An arginine on a strand of acetoacetate decarboxylase marks this binding site, and a glutamate from the nanobody's CDR3 forms a salt bridge with it. Around it, the target offers helical surfaces and exposed loops. All structures and binding outcomes here come from computational prediction, and none has been measured.

Target: MPVLDPPELTATGSPLPSVRALVEERIIFNYRLPADHLERLLPVAWLTPQLVNGDAVASVCVLRLSKVTAGPVPSLFGVRSVSAARRYGVLDQRSGGRPAVFVTERTTNSALGSLFTGAGFSAQHEHLSATISRDDESFVVALGNDHFNGRAVPAQRWSSSLFPTPGDFSAFLAGGIRSYGTSRYEGQLTVLDLRKEDNGYEPLAAREVRGSLVQPWLDAGAVLDSVARTTNATYRWTYHGLTRRP

Starting nanobody: QVQLVESGGGLVQAGGSLRLSCAASGRFFRLYKMGWYRQAPGKQRELVAAISRNGDTLYGDFVKGRFTISRGNAKNTVYLQMNSLSVEDTAVYYCAALSENVWLNYLRREERWLYWGQGTQVTVSS

This is the structural model for those sequences.
Amino acid sequence: MPVLDPPELTATGSPLPSVRALVEERIIFNYRLPADHLERLLPVAWLTPQLVNGDAVASVCVLRLSKVTAGPVPSLFGVRSVSAARRYGVLDQRSGGRPAVFVTERTTNSALGSLFTGAGFSAQHEHLSATISRDDESFVVALGNDHFNGRAVPAQRWSSSLFPTPGDFSAFLAGGIRSYGTSRYEGQLTVLDLRKEDNGYEPLAAREVRGSLVQPWLDAGAVLDSVARTTNATYRWTYHGLTRRP
Amino acid sequence: QVQLVESGGGLVQAGGSLRLSCAASGRFFRLYKMGWYRQAPGKQRELVAAISRNGDTLYGDFVKGRFTISRGNAKNTVYLQMNSLSVEDTAVYYCAALSENVWLNYLRREERWLYWGQGTQVTVSS
């Protein structure tokens, strides 16, 4: 696990407890994104693109969660949700160029999950219908009507220009513990840490992927690179408040 | 690919009013931040107004109170109502769009916008 700076050096702090969940499944759609496009999108000078072979990495990550609980609450009383995020790989120049994640969109299909997610992830959060389902051999992801629609099937081999091996992908994800999200307070980002206990990722092959979450990437020259799935993981989110005013 | 087409420019006497329109192609209009910029001869392009997905607005310091940005999501169109025009408002006016969820003040820099129109001329005579 990468070593993170203590949160008190970079963030205001938060009284909220950590949130735990069983990740029944997570499907990630990775895109190669032109570096200059991400450079123009980043809202602060101290975040820069994390390049892999000259490309920025942009992802739509969708999670089906159960046993979502906070603090001392036993997981037996946890709730279920499907949540999604639009994520970019970045370097945190305030922490010596350490890998991090920039998140611009978060969505969920649960009002209760939205409350926990809003408190712990981002000030800008949308409640939309969201499902992950099976249709014969296909994994089908749907967020809202046109927000995101993805269809993928199991793949026999790992195939990715960004990540030559599954190990390279796992290493990239391991660096994404700290995420920054846009807040309603100009110049200040939300600070959220994610601790993961994953069971590894299986490759999927895309059949059809579209929606408003990804169309601007495609318009900017992005290419779908890889789709991967994991099941039965355990995640813990800790919200540290906002970045300090510059 | 999003295409933006401005219209409504022209010649107007000082003190008059003009309404600019920008039609956007594409099915995701409601998700865009939209903006208007202007560029007078020999000057840098400057922000006139911007509007978020949710209708929050930002205006350049020089236009506060005189101009109003609005959006019609049913027609995929953003508008700029310009009142009390002066000769200093003479410029080419450009429509711009971006689909990312960033602060409106971040968009004061023209290099942050992804899509641009071709511009429409506004000329204010004394």
């Amino acid at each position: 696990m990468p070593v993170l700076d203590p949160p008190e050096l970079t963030a205001t702090g938060s009284p909220l407890p950590s949130v735990r969940a069983l990740v029944e499944e997570r499907i990630i759609f990775n895109y190669r994104l032109p570096a200059d496009h991400l450079e123009r999108l980043l809202p602060v000078a101290w975040l820069t693109p994390q390049l892999v072979n000259g490309d920025a990495v942009a992802s739509v990550c969708v999670l089906r969660l159960s046993k979502v609980t906070a603090g001392p609450v036993p997981s037996l009383f946890g709730v279920r949700s499907v949540s999604a995020a639009r994520r970019y790989g970045v370097l945190d120049q305030r922490s010596g160029g350490r890998p991090a994640v920039f998140v611009t969109e978060r969505t969920t299909n649960s009002a209760l999950g939205s409350l926990f997610t809003g408190a712990g992830f981002s000030a800008q959060h949308e409640h939309l219908s969201a499902t992950i389902s099976r249709d014969d051999e296909s994994f089908v992801v749907a967020l809202g009507n046109d927000h995101f629609n993805g269809r993928a099937v199991p793949a026999q081999r790992w195939s990715s220009s960004l990540f030559p091996t599954p190990g390279d992908f796992s290493a990239f994800l391991a660096g994404g513990i700290r995420s920054y999200g846009t807040s309603r307070y100009e110049g200040q980002l939300t600070v959220l840490d994610l601790r993961k206990e994953d069971n590894g990722y299986e490759p999927l092959a895309a059949r059809e992927v579209r929606g408003s979450l990804v169309q601007p990437w495609l318009d900017a020259g992005a290419v779908l690179d890889s789709v991967a799935r994991t099941t039965n993981a355990t995640y813990r989110w800790t919200y540290h408040g906002l970045t300090r005013r510059p | 690919q999003v295409q933006l087409v401005e219209s409504g420019g022209g010649l107007v006497q000082a003190g008059g009013s003009l309404r600019l329109s920008c039609a956007a192609s594409g099915r995701f209009f409601r998700l865009y931040k939209m903006g208007w910029y202007r560029q007078a001869p020999g000057k840098q392009r400057e922000l006139v107004a911007a509007i978020s997905r949710n209708g929050d607005t930002l205006y350049g310091d020089f236009v506060k109170g005189r101009f109003t940005i609005s959006r019609g999501n049913a027609k995929n169109t953003v508008y700029l109502q310009m009142n009390s025009l002066s000769v200093e408002d003479t410029a080419v006016y450009y429509c711009a769009a971006l689909s990312e969820n960033v602060w409106l003040n971040y968009l004061r820099r023209e290099e942050r916008w992804l899509y641009w129109g071709q511009g429409t001329q506004v000329t204010v005579s004394s």

Residues are numbered sequentially along each chain, not by an antibody scheme. Each step is compared with the parent sequence, meaning the best design up to that point.

## Step 1: E111D+R112Y

In the binder's CDR3, Glu111 grazes target Arg40, while Arg112 brushes target Glu39, Arg40 and Leu42. Predicted binding is sharply reduced. The variant cannot be placed reliably, and such faint original contacts do not explain so large a loss.

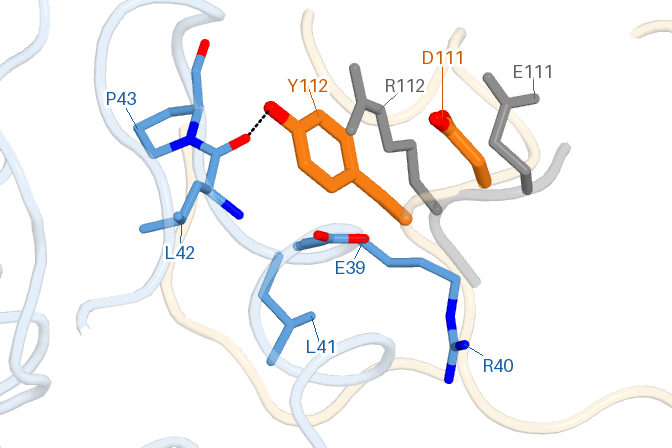
E111D+R112Y beside target Glu39 to Pro43, with old side chains in gray, new ones in orange and target residues in blue. The close-ups each come from a single predicted structure, whose polar contacts are dashed; the text goes by what most predictions agree on, which may be fewer bonds.

## Step 2: E111D+Y115F

E111D appears again, now with removal of the hydroxyl from binder Tyr115, which packs against and hydrogen bonds to target Asp219. Predicted binding is essentially unchanged, and the parent sequence stays.

Phe115 keeps the packing and Asp111 still grazes target Arg40. The hydrogen bond looks dispensable, and R112Y becomes the likelier cause of the loss in step 1.

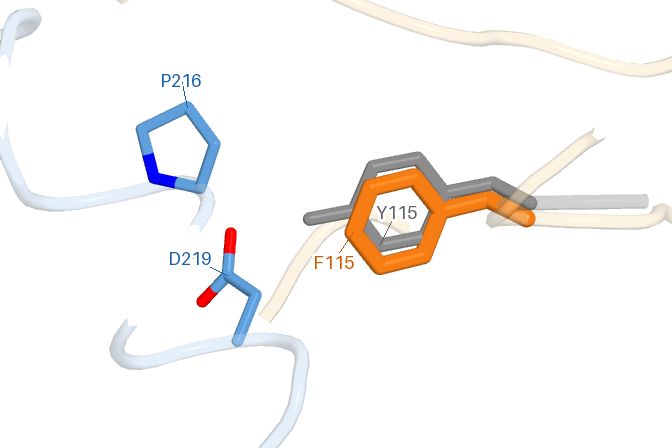
Y115F with target Pro216 and Asp219.

## Step 3: F28T+W103F

Phe28 in CDR1 rests on target Asp146, Gly211 and Ser212. Trp103 in CDR3 lies against target Pro43, Val44 and much of the Thr182 to Leu189 stretch, hydrogen bonding to the Ser183 backbone.

The pair is expected to reduce affinity. No dependable pose emerges, but both edits remove packing surface, and phenylalanine lacks the indole NH donor. Either could be responsible.

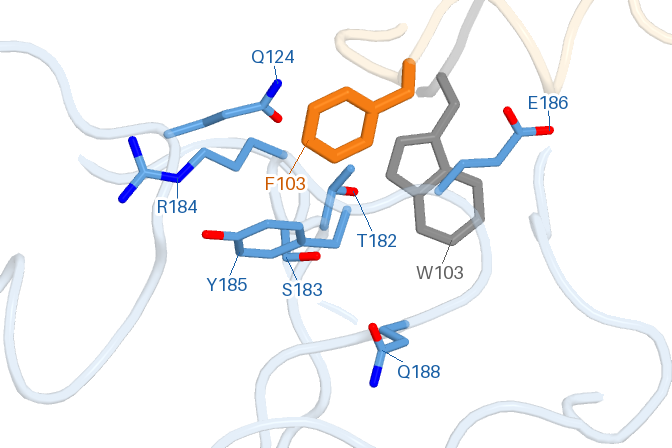
W103F, overlaid on the parent's pose, with target Gln124, Thr182 to Glu186 and Gln188.

## Step 4: W103F+Y106R

The same tryptophan edit comes with a change at binder Tyr106, which packs along target Leu41 to Pro43 and hydrogen bonds to the backbone of Arg40 to Leu42. Predicted binding is greatly reduced, with no trustworthy placement. Shrinking one aromatic and trading another for a flexible cation plausibly weakens both grips on target Pro43.

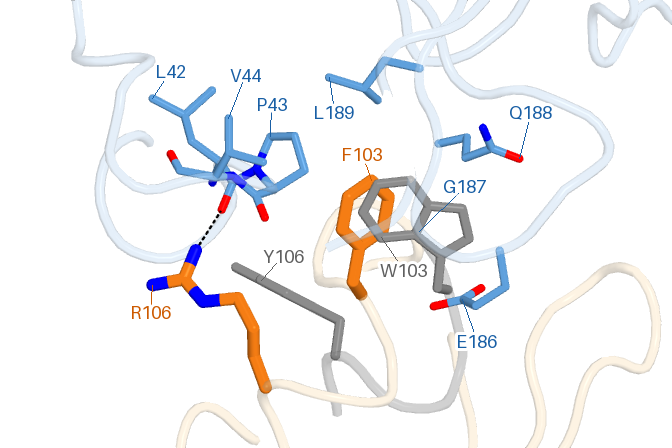
W103F+Y106R with target Leu42 to Val44 and Glu186 to Leu189.

## Step 5: N101L

Binder Asn101 packs against and hydrogen bonds to target Gln124, while its backbone bonds to target Thr182. This single edit is expected to reduce affinity.

Leu101 loses those bonds and sits against target Glu105. A greasy side chain beside a carboxylate seems a poor trade, even though binder Arg112 gains a bond to the target's Leu42 backbone.

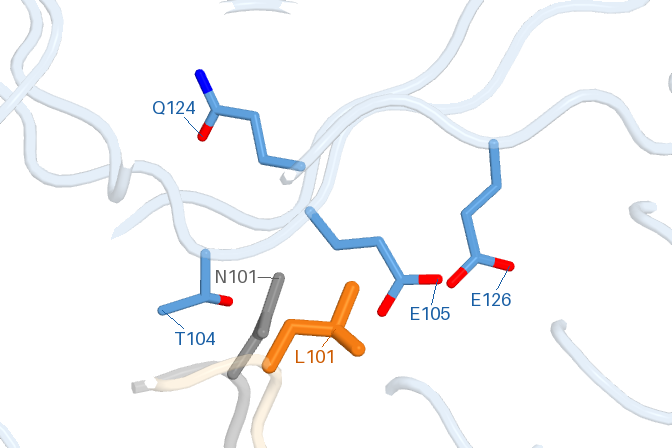
N101L among target Thr104, Glu105, Gln124 and Glu126.

## Step 6: L98Y+Y106F

Leu98 in CDR3 has no consistent target contact, whereas Tyr106 bonds to the target backbone at Arg40 to Leu42. Predicted binding is improved, and both edits enter the parent sequence.

Tyr98 reaches target Leu41, packing against it and bonding to its backbone, and binder Leu114 also settles against Leu41. Phe106 keeps its packing on target Leu42 and Pro43 but loses its hydrogen bonds. The new contacts around Leu41 may outweigh that loss, though neither edit is tested alone.

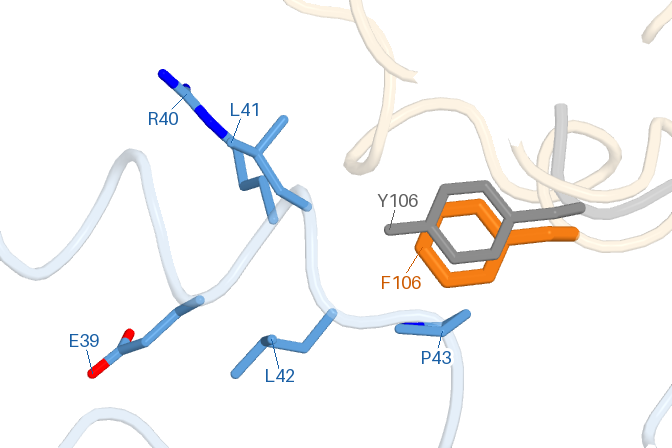
Y106F alongside target Glu39 to Pro43.

## Step 7: N105D+F106Y

Binder Asn105 touches and hydrogen bonds to target Glu186. Binder Phe106, resting on target Leu42 and Pro43, returns to tyrosine. Together the edits are expected to enhance affinity, and both are carried forward.

Tyr106 now bonds to the target's Pro43 backbone, while Asp105 has no stable partner. Binder Tyr98 and Asn101 gain bonds to the backbone of target Arg40 and Thr104, respectively, and Trp103 loses one to target Tyr185. Better backbone pairing overall may explain the gain, but the credit cannot be divided.

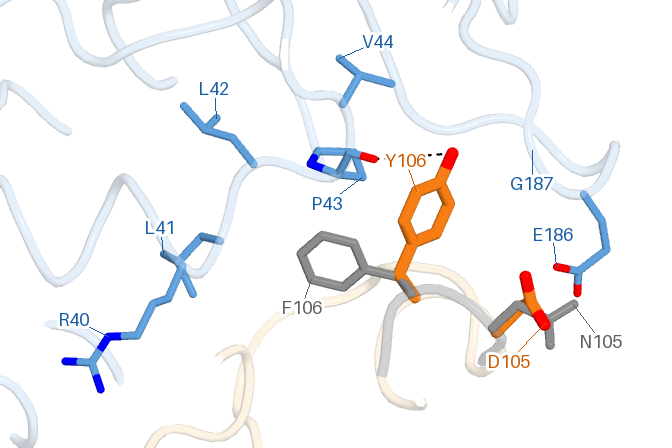
N105D+F106Y with target Arg40 to Val44, Glu186 and Gly187.

## Step 8: F28Y+R112V

Binder Phe28 now covers target Asp146, Gly211, Ser212 and Gln215, and Arg112 bonds to the target's Leu42 backbone. With these edits, predicted binding is reduced.

Tyr28 keeps the packing and adds a bond to the Gly211 backbone, but Val112 only skims target Arg40. Binder Tyr32 and Tyr98 each lose a hydrogen bond, and binder Arg27 approaches the like-charged target Arg210. These costs probably exceed the value of one new bond.

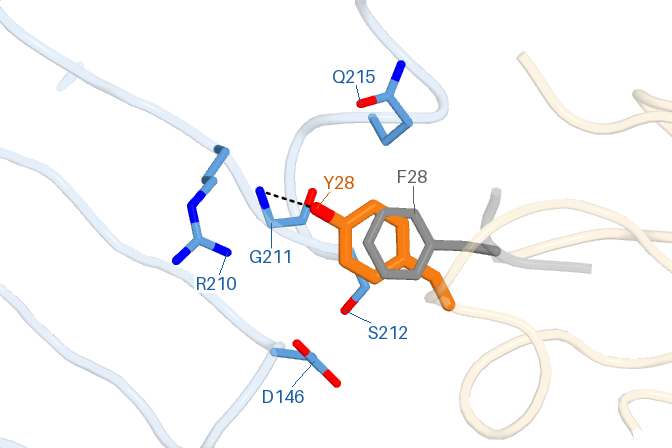
F28Y with target Asp146, Arg210 to Ser212 and Gln215.

## Step 9: N101T+R112W

Both binder residues hydrogen bond to the target's main chain, Asn101 at Thr104 and Arg112 at Leu42. Replacing them is expected to reduce affinity severely. The pose is too uncertain to read, but shorter, branched threonine and bulky tryptophan may be unable to reproduce those bonds.

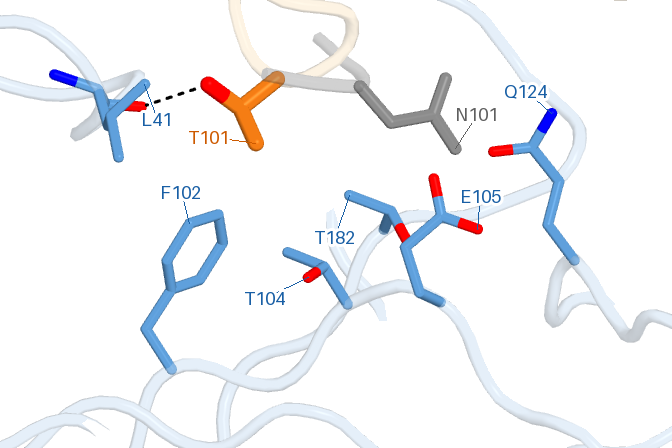
N101T near target Thr104, Glu105, Gln124 and Thr182.

## Step 10: W103L+L114E

Binder Trp103 spans target Pro43 and Glu186 to Leu189, while Leu114 leans on the target helix at His37, Arg40 and Leu41. Predicted binding falls steeply, and no reliable complex forms in the model. Leucine probably cannot cover the indole's footprint, and glutamate would bring a charge against nonpolar Leu41, even with Arg40 nearby.

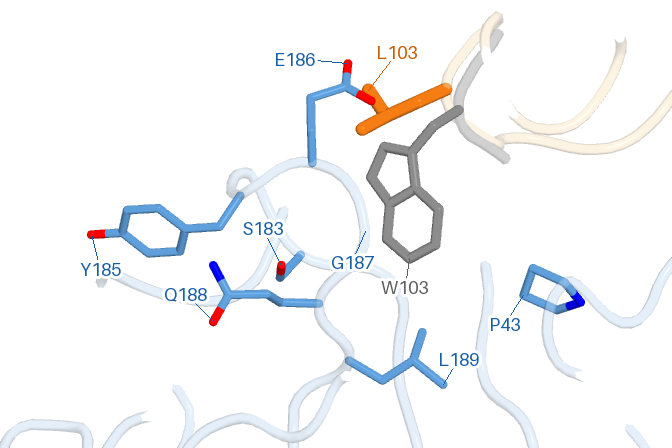
W103L, overlaid on the parent's pose, with target Pro43, Ser183 and Tyr185 to Leu189.

## Step 11: F28T+Y98F

Binder Phe28 occupies the patch between target Asp146 and Gln215. Binder Tyr98 rests on target Arg40 and Leu41 and bonds to the Arg40 backbone. The expected result is a large reduction in affinity.

Thr28 reaches only target Ser212 and Gln215, and Phe98 retains only the Leu41 packing. Lost coverage and a lost hydroxyl may both contribute, and new hydrogen bonds from binder Trp103 and Trp113 apparently do not compensate.

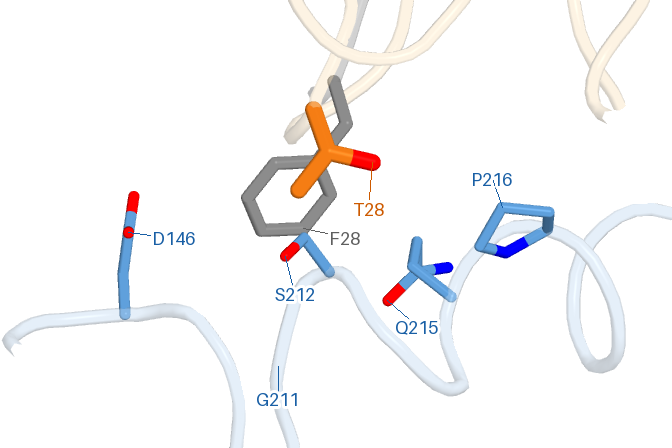
F28T with target Asp146, Gly211, Ser212, Gln215 and Pro216.

## Step 12: Y32K+L114Y

Tyr32 in CDR1 hydrogen bonds to target Asp219, and binder Leu114 contacts target His37, Arg40 and Leu41. Predicted binding is reduced.

Lys32 forms salt bridges with target Glu105 and Glu126 instead. Tyr114 bonds to His37 and touches target Pro216 but leaves Arg40 and Leu41, while binder Phe28 and Leu31 slip off target Ser212. The new polar contacts seem to come at the expense of packing.

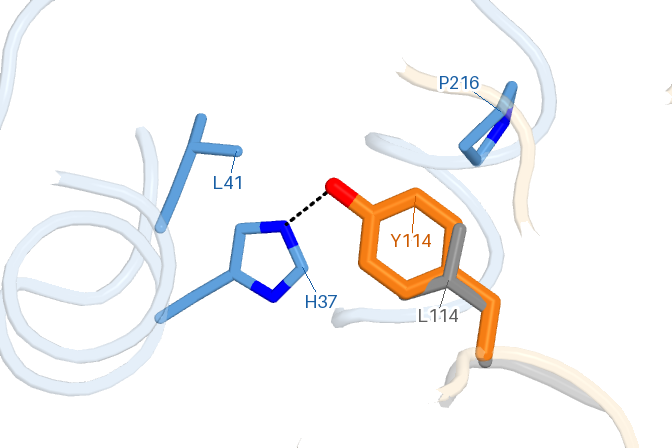
L114Y, with the parent overlaid on the new pose, beside target His37, Leu41 and Pro216.

## Step 13: L31I

Leu31 in CDR1, which touches target Ser212, is swapped for its isomer. This is expected to enhance affinity, and Ile31 joins the parent sequence.

Ile31 keeps Ser212 and adds target Pro216, which binder Ser99 now contacts too. Binder Trp103 regains its bond to the target's Tyr185 backbone. Branching closer to the main chain likely fits this surface more snugly.

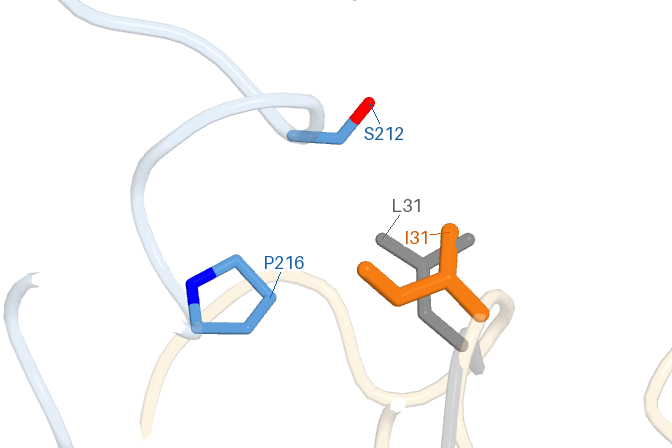
L31I with target Ser212 and Pro216.

## Step 14: F28S+N101F

These edits remove the binder's ring from the patch around target Gly211 and add one at Asn101, which bonds to the target's Thr104 backbone. Predicted binding is much reduced. Without a credible pose the cause is uncertain, but serine offers little packing surface and a phenyl ring cannot replace the amide's hydrogen bond.

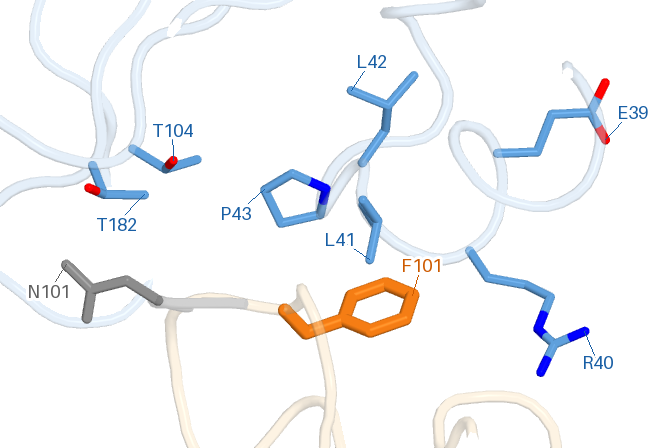
N101F, overlaid on the parent's pose, with target Glu39 to Pro43, Thr104 and Thr182.

## Step 15: E111D+W113Y

Binder Glu111 and Trp113 each make only glancing contact with target Arg40. Editing both is expected to reduce affinity substantially.

Asp111 still grazes Arg40, and Tyr113 has no lasting contact. Elsewhere, binder Tyr98 loses its bond to Arg40, and Glu100 and Val102 lose packing on target Thr104 and Pro43, respectively. Since E111D is tolerated in step 2, albeit in another background, Trp113 may help hold CDR3 in shape.

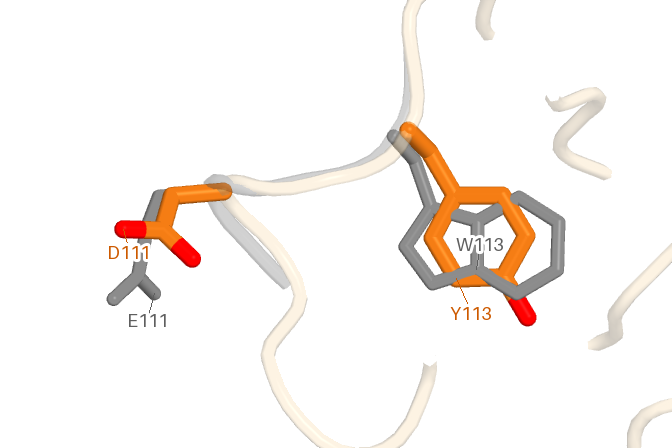
E111D+W113Y, with no target residue near enough to be drawn.

## What this target wants

The best design comes from step 13 and differs from the start by L31I+L98Y+N105D. Its predicted binding is greatly improved, and its interface is modelled with confidence.

Final nanobody: QVQLVESGGGLVQAGGSLRLSCAASGRFFRIYKMGWYRQAPGKQRELVAAISRNGDTLYGDFVKGRFTISRGNAKNTVYLQMNSLSVEDTAVYYCAAYSENVWLDYLRREERWLYWGQGTQVTVSS

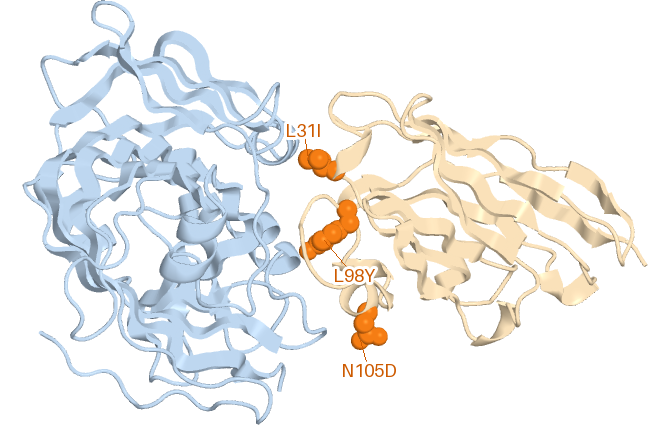
The whole final complex, with the target in pale blue, the binder in pale orange and side chains that differ from the start as orange spheres.

The predictions favor a CDR3 that combines aromatic packing with hydrogen bonds to the target's backbone. Binder Trp103 fills the space between target Pro43 and Glu186 to Leu189, while Tyr98 and Tyr106 engage target Arg40 to Pro43, supported by nonpolar Leu114. In CDR1, they favor a phenyl ring at 28 and isoleucine at 31, covering the surface around target Ser212 and Pro216.

Among polar positions, asparagine is preferred at binder 101. Binder Glu100 pairs with target Arg86, and binder Arg53 with target Glu105, though neither is varied. Binder Asp105 ends up bridging to target Arg245 but also near the like-charged Glu186, so its own value is unclear.

The predictions argue against shrinking binder positions 28 or 103, making 101 hydrophobic, charging or enlarging 114, and assuming that Arg112 and Trp113 are free to change because they touch so little. Most of those warnings rest on paired edits, and only L31I and N101L isolate a single side chain.